Side-chain recognition between a minibinder and an SMI1/KNR4 family protein

Target, an SMI1/KNR4 family protein from Micromonosporaceae: MSYQLSAVVADAALLAEQTGELDHAVLGELRQDFALLPVTPQLVAELTGALPDFSVADRDAEHPFHLVLSPALSEVLARWSRQGPVAYLEAEFFGGVGYQSAAVWLGGTLSWGPRLDTAFDGPRTEWPLNAALVRLGAEPGAWIDPFAELGLHVERSTEGWLAHGRRRLSADYWDELAEEWEDRQSSG

Starting binder, 63 residues: MSELEKLAEEVIEEVKEELGEEVPEKWKEEMAERIRKAKTPEEIREIGLIYLNSPPPASYFER

Co-folded model of the target and the binder:
């Protein structure tokens, strides 16, 4: 069993506003009013109009992500970032082997990164996911790092976060429908 | 042994089994120490998930 994530993280209200009309956007709830947007081939195709390329196997400073971050996708993230900082995160981990990579957009431009780490021999605060989350405004707490503080450990995969968000979306939909029905009964 | 202590040991064992042999013993024992100090069932489970889904530092690995 491995951890494997490709996701956008930002303020929950920002992501809800930017993705509300997207068919393939599903938001997972994080702590501290952040949300996680799993980045799937379907979402990338919807955002960019082109098939995504998840083919980078040997990541390095020039290609820090498994996903080829197209100009079109980068422009979407930059545009969203005019409302607040927006991070794209990748992590893969099995048996202590893997990578983290991250980049942050703010104010319409790439403001930090990309950063790639495959060694994990420096401080946990310097690991790409943690560094990106701090730049989003994650506050410290009792847990070992910002990754843990926001709850990124709750699911192990992009697909797991999709399922997590779908369960919440379905519950919210039915709750809202029930509230509308109750309001009509009480207003009569 | 209290119910909380029983839960702690159950979660420790389950997470150690899921992590497997390639994950350093130091990581597993660090988890166990934190879980045994936990004050609630929710805290026990949260620590377990954190250690299951976070990478150990490179310094914990030995050949």

The site combines helices, strands and loops of the target. Its W143, I144 and A148 offer a nonpolar surface, with H153, R31 and R156 available for polar pairing. Another region presents the target's aromatic F93 and W127, together with R124 and loop backbone at G96 and F120. The starting binder lays helix 3 against the first region, and the following loop and helix 4 against the second.

All structures and binding outcomes here come from computation, and none from experiment. Each candidate is made from the baseline, the best design up to that point, and compared with it.

(1) The first candidate carries I47L, and it is predicted to bind more strongly than the baseline. Position 47 lies in binder helix 3, where isoleucine and leucine both rest against target W143. The edit keeps the size and nonpolar character of the side chain while moving its branch one carbon outward. Leucine may fit the indole ring better or sit more comfortably in the helix, but the contacts alone do not explain the gain. L47 is carried forward.

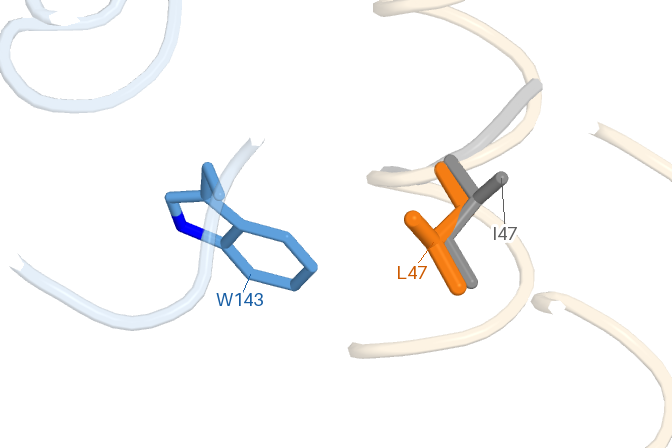
The I47L edit beside target W143, with the old side chain in gray, the new one in orange and target residues in blue. Throughout, dashed lines are the polar contacts of just the one model drawn; the text goes by what most predictions agree on, which may be fewer bonds.

(2) With W27Y under evaluation, the result is a far looser predicted binder. W27, in binder helix 2, only grazes target R124 and I144, and tyrosine keeps just the light touch on R124. The backbone of binder P55 loses its hydrogen bond to target R124. Contacts appear elsewhere, including a salt bridge from binder E14 to target R184, without compensating. So large a penalty at so marginal a contact suggests that tryptophan supports the binder's own shape. W27 stays.

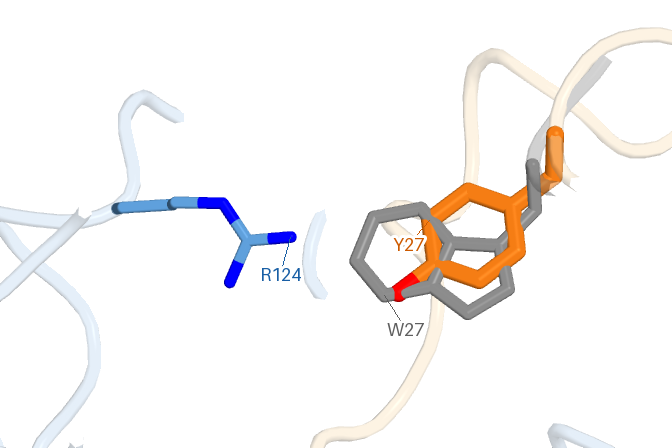
W27Y near target R124, with the old binder laid onto the new pose.

(3) As for P56Y, this candidate is expected to bind the target better. In the baseline, P56 of the binder loop after helix 3 merely brushes target R124 and W127. Tyrosine instead lies against target G96, where the absence of a side chain can let a ring approach the backbone.

The binder also repositions. In its helix 2, W27 and R34 meet target I144, and E30 forms a salt bridge with target R124. Binder P55 gives up its contacts with target R124 and W127, and binder A58 loses its backbone hydrogen bond to target F120. The benefit may therefore come from the new seating as much as from the ring. Y56 joins the baseline.

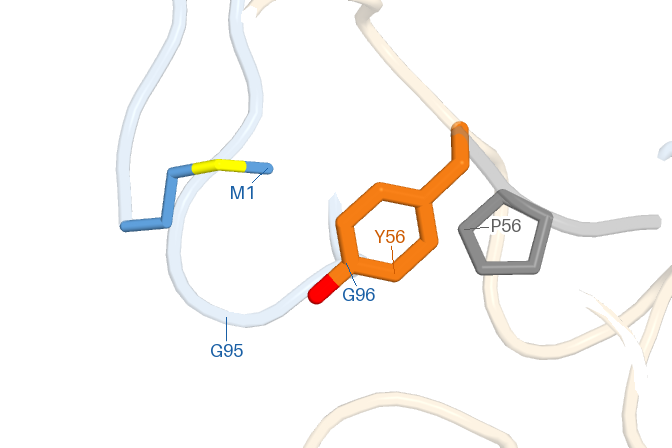
P56Y with target M1, G95 and G96.

(4) The N53T form of the binder is modelled as gripping the target far less tightly. N53, at the end of binder helix 3, hydrogen-bonds to the backbone of target H153 and touches both H153 and R156. Threonine preserves all of this and adds target Y3. However, the binder moves: its P55 gains target F120 and W127, while helix 2 loses the contacts with target I144 and the salt bridge to R124. A shorter, branched side chain may be able to make the same hydrogen bond only at a cost to the wider fit. N53 is retained.

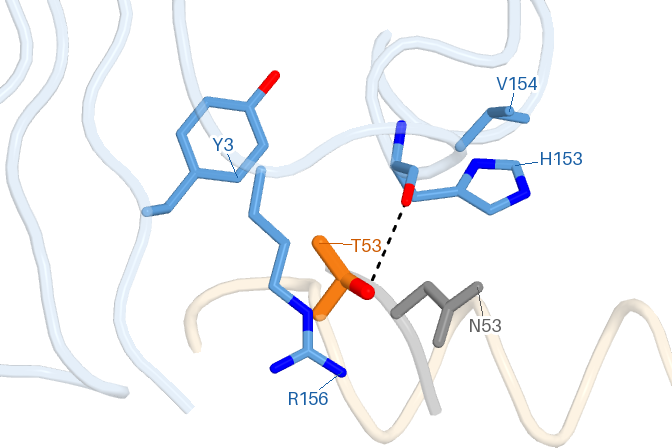
N53T with target Y3, H153, V154 and R156.

(5) The A58M candidate is computed to bind far less tightly than the baseline. A58, in binder helix 4, now sits against target G96 and shares a backbone-to-backbone hydrogen bond with it. Methionine keeps both interactions but finds no new partner. Elsewhere, binder W27 leaves target I144, while binder V15 and L49 reach target W181 and L177. These changes do not clearly account for the loss, though a close backbone approach plausibly suits a small side chain. The baseline keeps A58.

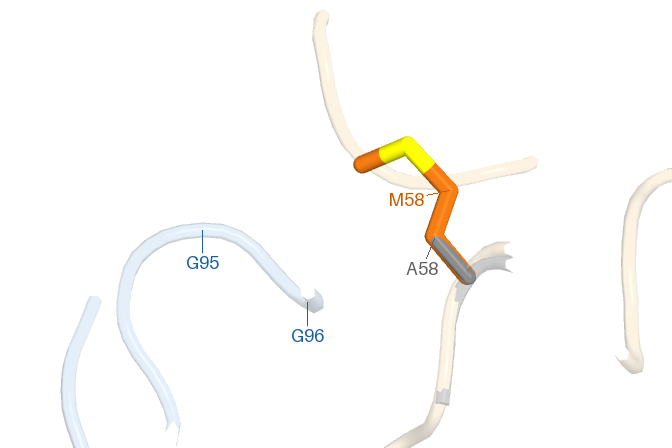
A58M beside target G95 and G96.

(6) In brief, the prediction for Y60F is far worse binding. Y60 in binder helix 4 contacts target P123 and W127, whereas phenylalanine contacts R124 and W127. The binder loses the contacts of W27 with target I144, E30 with target R124 and L49 with target H153. In exchange, its L49 meets target W174 and its P55 backbone bonds to target Q100. The deleted hydroxyl has no evident hydrogen bond to the target, so any role in positioning the ring is an inference. Y60 remains.

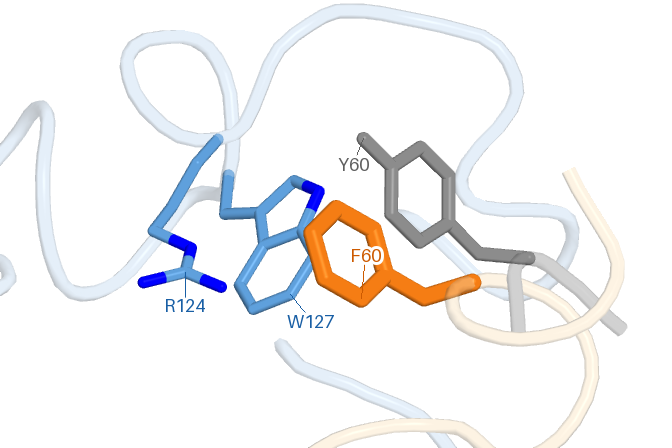
Y60F with target R124 and W127, the old binder laid onto the new pose.

(7) Assessed next is R63H, whose predicted binding is far weaker than the baseline's. R63, the binder's last residue, lies along target D121, forms a salt bridge with it and hydrogen-bonds to the backbone of target F120. Histidine, shorter and mostly uncharged at neutral pH, makes only slight contact with D121. Gains between binder L52 and target M1, and binder P55 and target Q100, do not offset this. The target loop appears to need arginine's reach and charge, and R63 is kept.

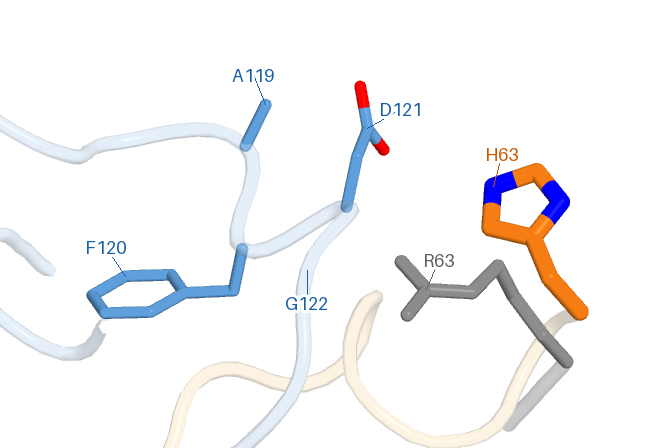
R63H beside target A119, F120, D121 and G122.

(8) When R34W, K37N and F61Y are evaluated together, the result is a tighter predicted binder. In binder helix 2, R34 hydrogen-bonds to the backbone of target A142 and touches I144. Tryptophan trades that bond for broad contact across target A142, W143 and I144, a surface well suited to a large ring. Position 37, in the same helix, has no lasting contact with the target as either residue.

In binder helix 4, F61 rests against target W127, whereas Y61 hydrogen-bonds to target R124, as its added hydroxyl allows. Binder W27 and I50 both lose contact with target I144. No edit is tested alone, so the credit cannot be divided. All three are carried forward.

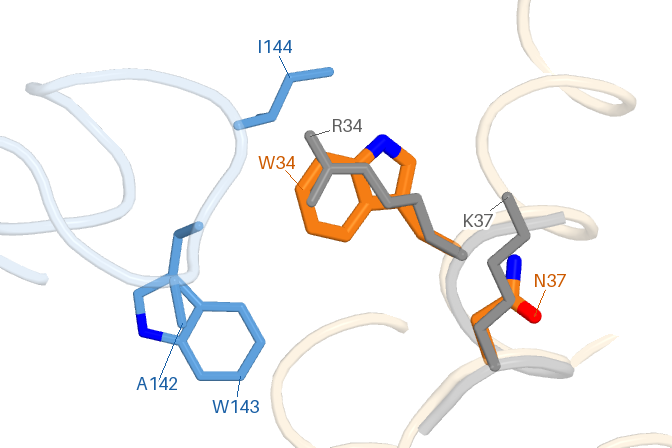
R34W and K37N with target A142, W143 and I144.

(9) Turning to N53Y, this candidate is expected to bind far worse. The baseline asparagine at the end of binder helix 3 still bonds to the backbone of target H153 and touches R156. With tyrosine, no reliable placement of the binder emerges, so its new contacts are unknown. Taken with N53T, this suggests that the position depends on asparagine's particular length and polar geometry. N53 stays.

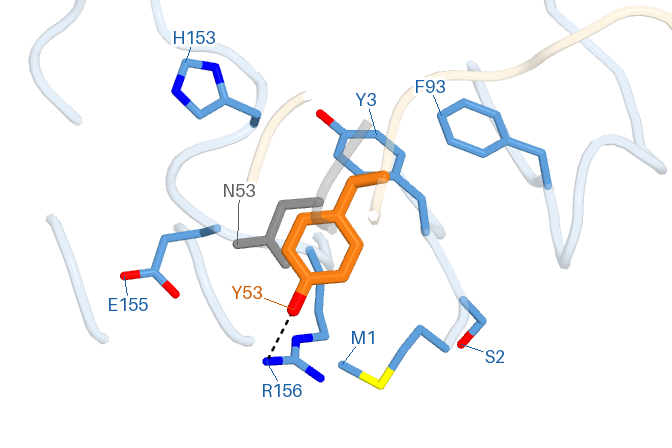
N53Y with target M1, S2, Y3, F93, H153, E155 and R156.

(10) The E46D form has a much weaker predicted grip on the target. E46, in binder helix 3, forms a salt bridge with target R31, hydrogen-bonds to H153 and lies against W143 and H153. Aspartate keeps every one of these interactions. The losses lie elsewhere: binder L49 leaves target H153, and binder S59 loses its hydrogen bond to the backbone of target A119. An acid one carbon shorter may have to pull the helix out of place to reach the same partners. E46 is retained.

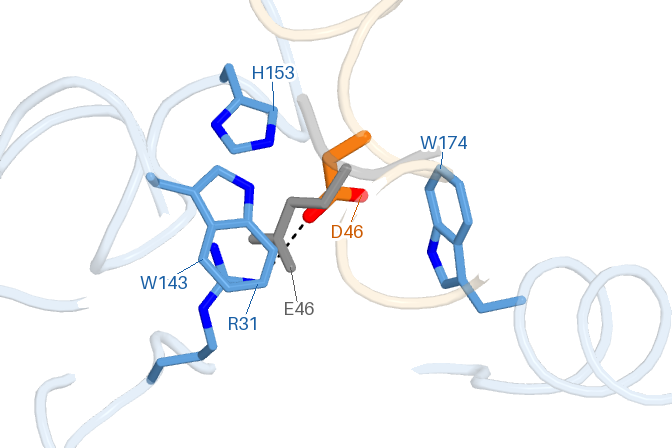
E46D with target R31, W143, H153 and W174, the old binder laid onto the new pose.

(11) The Y60V candidate is modelled as binding far less tightly than the baseline. Y60 in binder helix 4 lies against target W127, while valine holds no consistent contact. Its binder neighbours suffer too: A58 loses its packing against target G96, and S59 its bond to the backbone of target A119. Valine probably lacks the reach, yet Y60F shows that a ring alone is insufficient. The whole tyrosine seems to matter, and it remains.

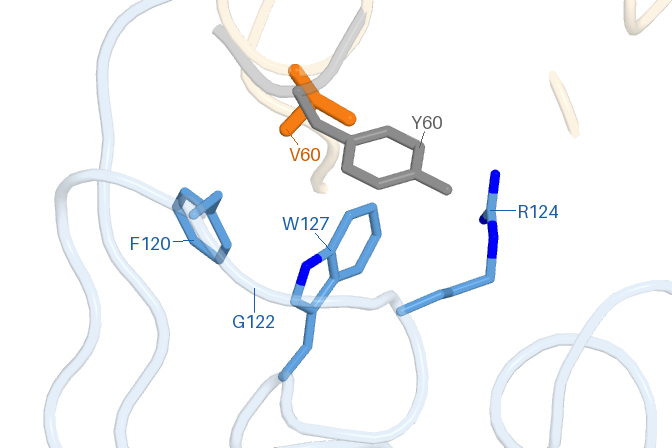
Y60V with target F120, G122, R124 and W127.

(12) The computed verdict on Y56P, which restores the original loop residue, is far worse binding. In the present baseline, binder Y56 rests against target W127, and proline only skims W127 and R124. The binder shifts, parting its E30 from target R124 and its P55 from target Y3 and F147. It gains contacts from R45 to target W181, from I50 to target I144 and from the P55 backbone to target R124, but these fall short. As in candidate 3, tyrosine appears to favor a better overall seating. Y56 is kept.

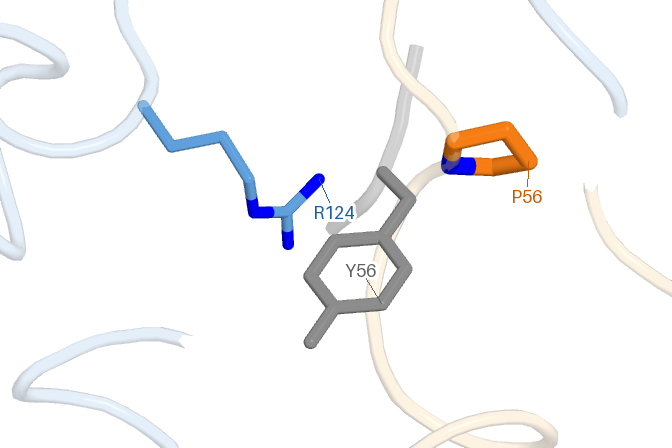
Y56P near target R124, with the old binder laid onto the new pose.

(13) Binding is next assessed for E42L, N53T and P55R together, and it is predicted to be far weaker. E42, in binder helix 3, has no persistent partner on the target, while N53 bonds to the backbone of target H153. P55, in the binder loop, nestles among target Y3, A91, F93 and F147, with its backbone bonded to Q100. The candidate cannot be placed with confidence. A long, charged arginine seems ill suited to that aromatic pocket, but N53T is already unfavorable alone, so the blame is uncertain. None of these edits is kept.

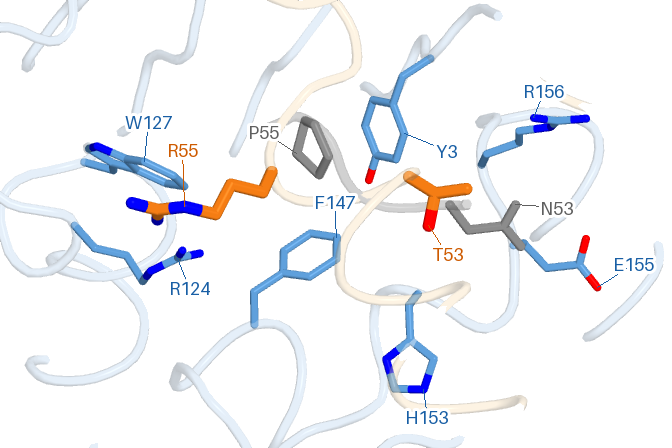
N53T and P55R with target Y3, R124, W127, F147, H153, E155 and R156, the variant laid onto the earlier design's pose.

(14) Evaluating E22M, E46Y and P55V together gives a far looser predicted binder. E22, in a binder loop, only brushes target M1. Tyrosine at binder position 46 removes the charge that pairs with target R31, and valine at 55 removes the rigid proline ring from the aromatic pocket. The model yields no dependable arrangement of the complex. Either of the last two edits could be responsible, but none of the three is isolated. The baseline stands.

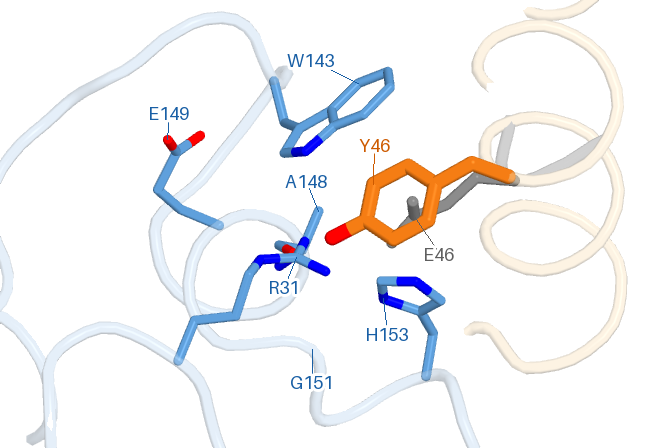
E46Y with target R31, W143, A148, E149, G151 and H153, the variant laid onto the earlier design's pose.

(15) With E42D, I50L and Y61F, the candidate is expected to bind far worse. In binder helix 3, E42 lacks a regular target contact, while I50 fits against target W143, A148 and H153. In binder helix 4, Y61 hydrogen-bonds to target R124. The new complex is too uncertain for its contacts to be read. Leucine changes the shape of a closely fitted side chain and phenylalanine removes a hydroxyl, but their effects cannot be separated from each other or from E42D. The edits are discarded.

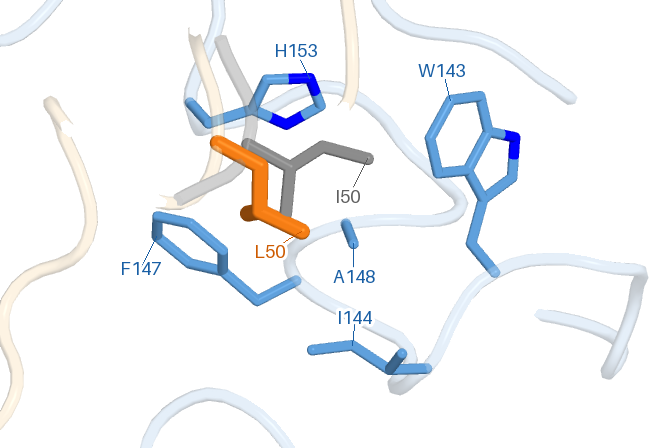
I50L with target W143, I144, F147, A148 and H153.

The best design overall is candidate 8, which carries R34W, K37N, I47L, P56Y and F61Y. It is predicted to bind far better than the starting binder, and its interface is modelled with confidence.

Final binder: MSELEKLAEEVIEEVKEELGEEVPEKWKEEMAEWIRNAKTPEEIRELGLIYLNSPYPASYYER

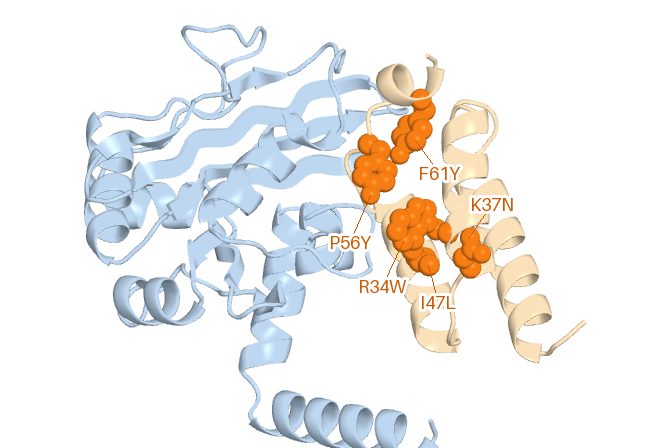
The whole final complex, with the target in pale blue, the binder in pale orange and the side chains that differ from the start as orange spheres.

The predictions favor nonpolar cover for the target surface around W143, supplied by binder W34, L47 and I50. Beside it, they favor a full-length glutamate at binder position 46 for target R31 and H153, and asparagine at 53 for the H153 backbone. Binder P55 and P57 fit against the target's aromatic residues, tyrosines at 56 and 60 meet target W127, and a small alanine at 58 approaches target G96. Charged target residues have polar partners: binder E30 and Y61 for R124, and binder R63 for D121. Support for W34, I50, P55 and Y61 rests on contacts and combined edits, and for E30 and P57 on contacts alone.

The predictions argue against shortening binder residue 46 or 63, enlarging 58, or replacing W27, N53, Y56 or Y60 with the alternatives tried. Even a conservative edit that keeps its local contacts can carry a large predicted cost, so the fit of the whole binder deserves as much attention as the edited residue.